Designing a minibinder against ribosomal protein L29

An arginine, long and positively charged, projects from a helix at this site on the 50S ribosomal protein L29 of Leuconostoc. Around it lie leucines, isoleucines, glutamines and other basic residues. All structures and binding effects described here are computed, not measured.

The target sequence is MGFYDQKVLADKQKSAQAQLDNIDFKLKKIKGRSVQDLYDQHEIRTLTTQRDRLKIILQQLERQLRHSKSANKHAATQHFVRTNTHQHDL

The starting minibinder, of 93 residues, is MSIIIRFLDLLLDKAKKDGLPFLIKVVKKLKKKAKKKIKKSKKSSTEIMFDIADDFLDTLDEIIDENLDDDDVEVTSASVDLVQFQTQIFQML

Structure prediction before any mutation:
Amino acid sequence: MGFYDQKVLADKQKSAQAQLDNIDFKLKKIKGRSVQDLYDQHEIRTLTTQRDRLKIILQQLERQLRHSKSANKHAATQHFVRTNTHQHDL
Amino acid sequence: MSIIIRFLDLLLDKAKKDGLPFLIKVVKKLKKKAKKKIKKSKKSSTEIMFDIADDFLDTLDEIIDENLDDDDVEVTSASVDLVQFQTQIFQML
Repeated sequence: MGFYDQKVLADKQKSAQAQLDNIDFKLKKIKGRSVQDLYDQHEIRTLTTQRDRLKIILQQLERQLRHSKSANKHAATQHFVRTNTHQHDL
Repeated sequence: MSIIIRFLDLLLDKAKKDGLPFLIKVVKKLKKKAKKKIKKSKKSSTEIMFDIADDFLDTLDEIIDENLDDDDVEVTSASVDLVQFQTQIFQML
């Protein structure tokens, strides 16, 4: 049922956001120093890459969670055809 | 090198237990790539780990890019797990 899928997506959204928050904290800490060595510079590049990935993933999760909620509401009204195009206008 | 394979086996076991066919497919691919690098490389264990981590980054990018239009729930969910796993690999370095 759609409620089960919504819980999984919400749990994944929470995990992805926690990872992003941790990355933002680490980046702020490293960049706040006056000097970064070569290991710090590598870590900045790695963390920035993962941050960008998590931002994309979070956008996907937000769309999927909205779609899942809309699909569940439409299933209760039995009008699936129209909800398939709803996300395209947002 | 067995530590990366051990972590991949743990992730594979969880993916099988949860019935996640896409994640199973990706982890098997990553495991095969990692084993190939370990077998063929003359580099130090640390350098091999960096090379394997880079291969994982490339694979993850391909997965995310391919899913941009498809918006597949299972692929997105697997991407969250794979980023977390990748971060754990980098913490070992």

That arginine is the target's Arg53. The binder meets it with helix 3, lays helix 4 along the site, and reaches the target's Arg63 and Gln64 from the loop between them. Each mutant is made from, and compared with, the best design so far, called the incumbent.

What comes of Leu68 to Val with Gln84 to Tyr? The binder's loop residue Leu68 grazes the target's Ile56, Gln60 and Arg63, while Gln84, in helix 4, rests on the target's Gln19. Predicted affinity is about level, and the starting design stays. Tyr84 keeps that packing and adds a backbone hydrogen bond to Gln19, while the shorter valine no longer reaches Ile56. Small effects may cancel.

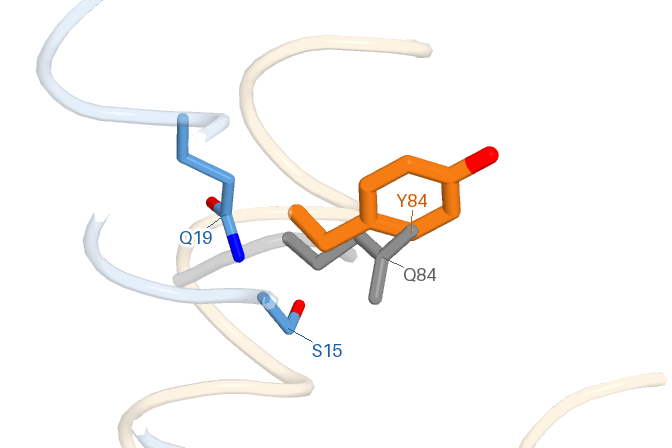
Gln84 to Tyr near the target's Ser15 and Gln19, with the old side chain gray, the new one orange and target residues blue. Throughout, dashed lines are the polar contacts of just the one model drawn; only those that persist from model to model count as bonds in the text.

How does Asp70 to Lys with Thr87 to Asn fare? Asp70, in the binder's loop, has no steady partner, and Thr87, in helix 4, only brushes the target's Gln50. The pair is a predicted gain and becomes the incumbent. Lys70 lightly touches the target's Gln60, and Asn87 its Leu47 and Gln50. Elsewhere, the binder's Asp65 forms a salt bridge with the target's Arg53 and Leu68 settles on Arg53 and Ile56, though Leu60 and Asp71 lose some contact. The benefit may be indirect, and neither substitution can be credited alone.

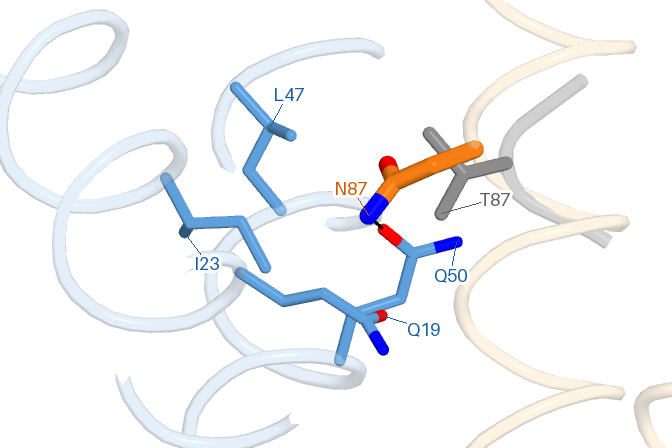
Thr87 to Asn among the target's Gln19, Ile23, Leu47 and Gln50.

What does the binder's Thr46 to Ile do? This helix 3 threonine makes no lasting contact with the target. Affinity is predicted to stay much the same, so the substitution is dropped. Isoleucine finds no partner either, suggesting that the position lies outside the interface.

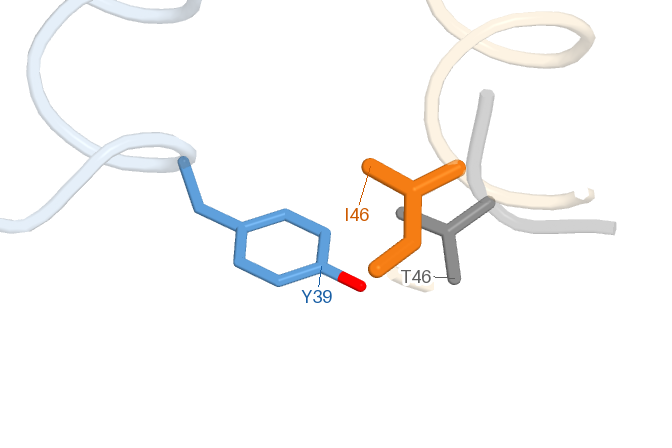
Binder Thr46 to Ile with the target's Tyr39, the old binder laid onto the new pose.

And Phe90 to Tyr? Late in helix 4, Phe90 lies against the target's His42, Glu43 and Thr46. The substitution is expected to enhance affinity and is kept. Tyr90 packs only on the target's Thr46, so the contacts do not explain the gain, though a hydroxyl may suit this polar edge.

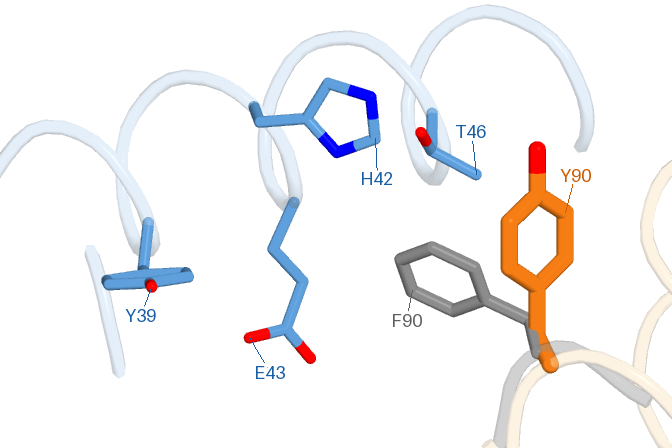
Phe90 to Tyr beside the target's Tyr39, His42, Glu43 and Thr46.

What follows from Asp61 to Asn with Val83 to Ile? The binder's Asp61, in helix 3, forms a salt bridge with the target's Arg53, and Val83, in helix 4, sits on its Leu54. Predicted affinity decreases, and the incumbent stands. Ile83 adds packing on the target's Gln50, but Asn61 trades the salt bridge for a hydrogen bond and packing, and the binder's Gln86 lets go of Arg53. The missing charge is a plausible cause.

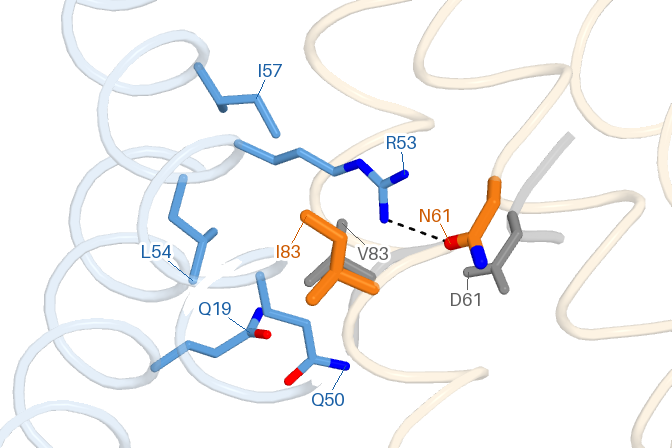
Val83 to Ile and Asp61 to Asn with the target's Gln19, Gln50, Arg53, Leu54 and Ile57.

What about Asp61 to Asn alone? Here only the salt-bridge partner of the target's Arg53 changes. This is computed to be unfavorable and is set aside. Asparagine, nearly the same shape as aspartate, still hydrogen bonds to the arginine, which suggests that the negative charge itself matters.

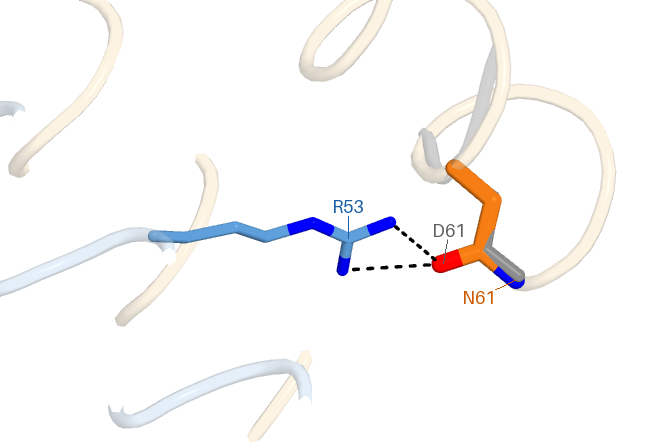
Asp61 to Asn facing the target's Arg53.

How do Val73 to Ile and Gln86 to Glu act together? In helix 4, Val73 packs against the target's Leu9 and Gln64, and Gln86 hydrogen bonds to its Gln50 and Arg53. The mutant is expected to reduce affinity and is not kept. Ile73 has the same partners, and Glu86 keeps the bond to Gln50 while forming a salt bridge with Arg53. These contacts leave the loss unexplained, but a new salt bridge evidently guarantees nothing.

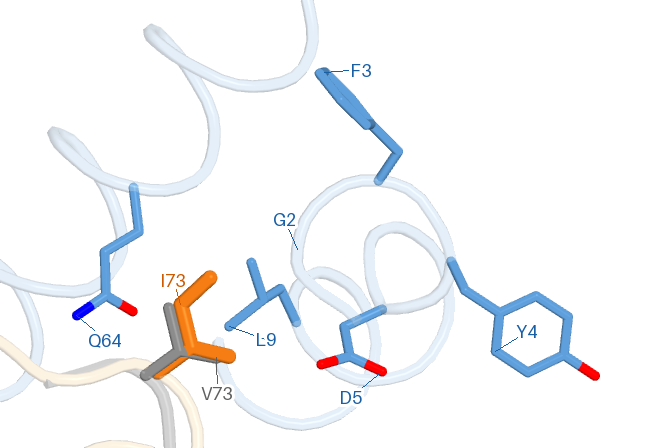
Val73 to Ile near the target's Gly2, Phe3, Tyr4, Asp5, Leu9 and Gln64.

What of Lys14 to Gln with Val73 to Leu? The binder's Lys14, in helix 1, is close to the like charge of the target's Lys12, and Val73 again starts on Leu9 and Gln64. No clear change is predicted, so the incumbent remains. Gln14 has no steady target contact, and Leu73 keeps Leu9 but exchanges Gln64 for the target's Asp5. Any relief from repulsion may be small or offset.

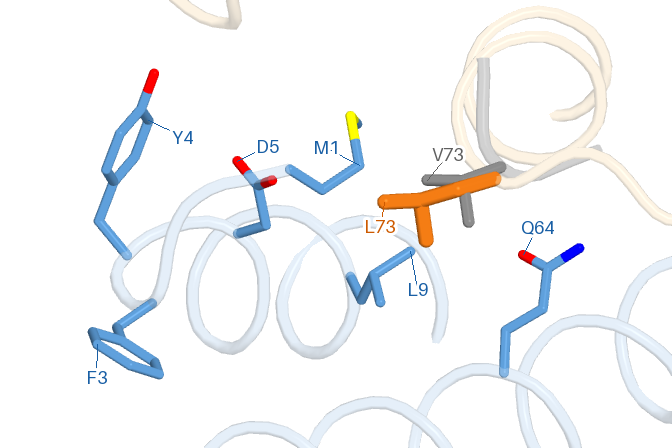
Val73 to Leu near the target's Met1, Phe3, Tyr4, Asp5, Leu9 and Gln64.

Where does Asp71 to Tyr with Ser79 to Phe lead? From the binder's loop, Asp71 makes a salt bridge with the target's Arg63 and a hydrogen bond with its Gln64; Ser79, in helix 4, touches its Ile57. The result is a large predicted loss, and the mutant is discarded. The binder cannot be placed reliably, so new contacts are unknown. Losing the charge, crowding by the rings, or both could be responsible.

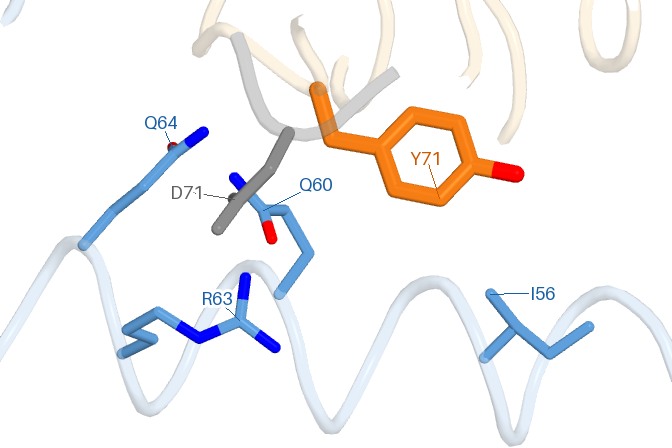
Asp71 to Tyr with the target's Ile56, Gln60, Arg63 and Gln64.

What happens when Asp18 to Glu accompanies Asp61 to Asn? The binder's Asp18, in helix 1, pairs with the target's Lys12, as Asp61 does with Arg53. The combination is expected to hurt and is left behind. Glu18 keeps its charge but only skims Lys12, and Asn61 again offers just a hydrogen bond. Since Asn61 alone is a predicted loss, the share due to Glu18 is unclear.

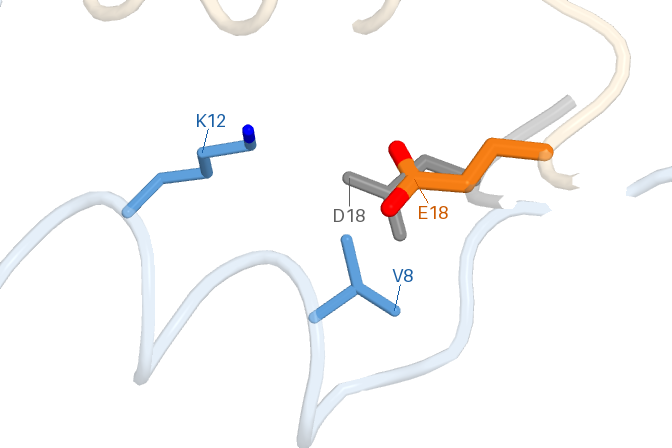
Asp18 to Glu beside the target's Val8 and Lys12.

How does helix 4 take Gln84 to Tyr with Asn87 to Tyr? In the incumbent, Gln84 has packing and a backbone hydrogen bond with the target's Gln19, and Asn87 hydrogen bonds to its Gln50. Predicted affinity decreases sharply, and neither is adopted. Tyr84 keeps the same contacts. Tyr87 bonds to the target's Asn22 and Lys26 and packs on Leu47 and Gln50, but both it and the binder's Gln86 lack the former hydrogen bonds to Gln50. With Tyr84 tolerated earlier, suspicion falls on the bulk at 87, although it is not tested alone.

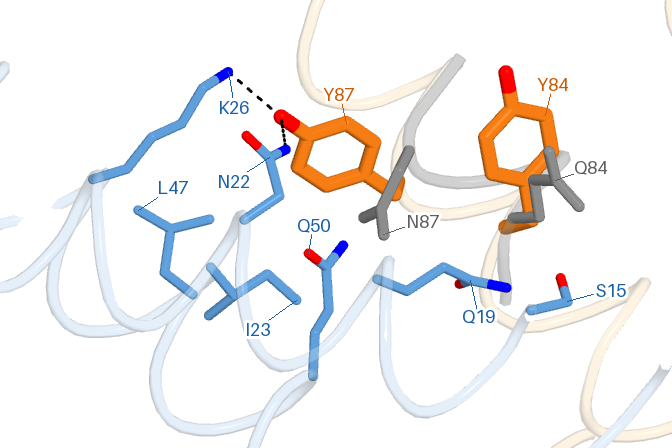
Asn87 to Tyr and Gln84 to Tyr with the target's Ser15, Gln19, Asn22, Ile23, Lys26, Leu47 and Gln50.

What results from Ser79 to Leu with Val83 to Ile? A turn apart in helix 4, the old residues contact the target's Ile57 and Leu54, respectively. The pair is computed to be favorable and becomes the incumbent. Leu79 stays on Ile57, and Ile83 covers the target's Arg53 as well as Leu54. The binder's Asp18, Asp71 and Val80 also gain packing. Larger aliphatic side chains probably fill this hydrophobic patch better, though their separate contributions are unknown.

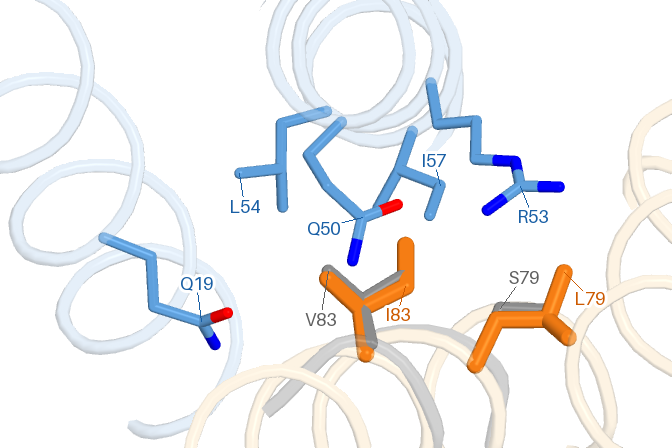
Val83 to Ile and Ser79 to Leu with the target's Gln19, Gln50, Arg53, Leu54 and Ile57.

What is the effect of Asp71 to Leu with Ser77 to Trp? The binder's Asp71 now touches the target's Gln60 besides Arg63 and Gln64, and Ser77, in helix 4, lies against its Lys12. This mutant is expected to reduce affinity greatly and goes no further. No trustworthy binding arrangement emerges. Leucine cannot make the aspartate's polar bonds, and tryptophan may be too large for the serine's place.

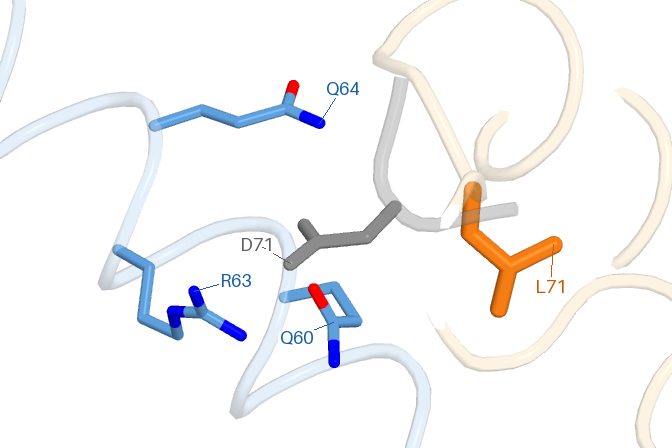
Asp71 to Leu with the target's Gln60, Arg63 and Gln64.

And Val73 to Ile with Ser77 to Pro? The binder's Val73 nestles among the target's Tyr4, Leu9 and Gln64, with Ser77 on Lys12. The change is computed to be strongly unfavorable, and the incumbent holds. The binder shifts: Ile73 moves to the target's Gln60, Pro77 meets Tyr4, Val8 and Lys12, and the binder's Asp18 loses its salt bridge. Proline lacks a backbone NH and may distort helix 4, although Ile73 also appears in an earlier predicted loss.

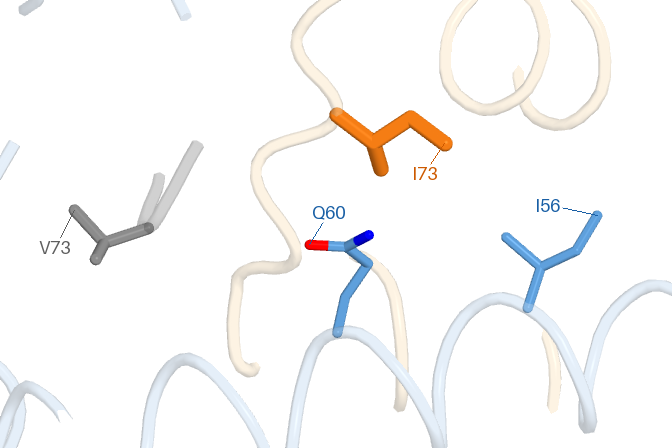
Val73 to Ile with the target's Ile56 and Gln60, the old binder laid onto the new pose.

What do Gly19 to Ile and Thr76 to Gln bring? The binder's Gly19 is a loop residue with no steady target contact. Thr76, in helix 4, hydrogen bonds to the target's Gln60 and Gln64 and packs on Leu61 and Gln64. They bring a predicted loss and are dropped. Ile19 contacts nothing steadily, and Gln76 merely packs on Gln60. The longer side chain probably misses the threonine's hydrogen-bond geometry, though replacing glycine could also strain the loop.

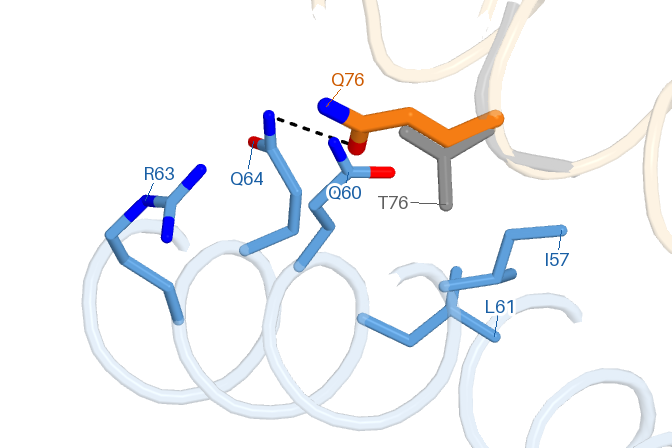
Thr76 to Gln among the target's Ile57, Gln60, Leu61, Arg63 and Gln64.

How does Asp71 to Asn with Ser77 to Arg compare? The binder's Asp71 engages the target's Gln60, Arg63 and Gln64, and Ser77 its Lys12. The pair is expected to hurt and is not retained. Asn71 keeps Gln60 and Gln64 but loses the salt bridge, while Arg77 spreads over the target's Val8, Leu9 and Lys12. Removing a negative charge and adding a positive one both seem ill suited to these basic neighbors.

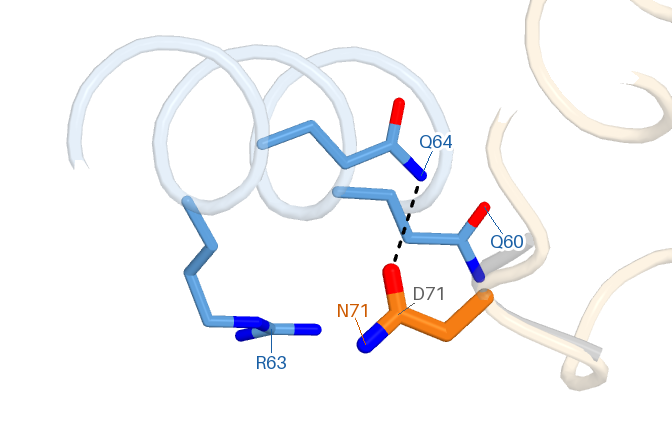
Asp71 to Asn with the target's Gln60, Arg63 and Gln64.

The best design overall carries Asp70 to Lys, Ser79 to Leu, Val83 to Ile, Thr87 to Asn and Phe90 to Tyr. It has a confidently modelled interface and a large predicted gain over the start.

Its sequence is MSIIIRFLDLLLDKAKKDGLPFLIKVVKKLKKKAKKKIKKSKKSSTEIMFDIADDFLDTLDEIIDENLDKDDVEVTSALVDLIQFQNQIYQML

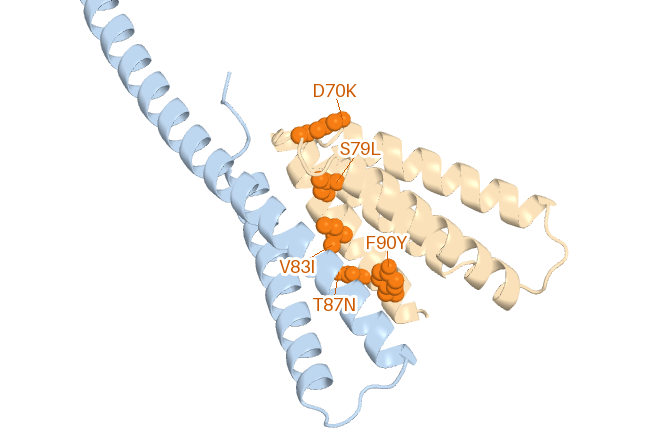
The final complex, with the target pale blue, the binder pale orange and side chains that differ from the start as orange spheres.

The predictions favor a binder that meets this target's positive charges with aspartates. The clearest case is Asp61 against the target's Arg53, where Asp65 joins it. Asp71 faces the target's Arg63, and every mutant replacing it fares worse, though each carries a second substitution. Asp18 and Asp81 pair with the target's Lys12.

Along helix 4, the predictions favor aliphatic Leu79 and Ile83 over the target's Ile57 and Leu54, compact polar Thr76 at its Gln60 and Gln64, amides at 86 and 87 for its Gln50, and Tyr90 on its Thr46. No mutant improves on the small Val73 and Ser77. On the evidence of paired substitutions, they argue against aromatic rings at binder positions 71, 79 and 87, and against proline or bulky residues at 77.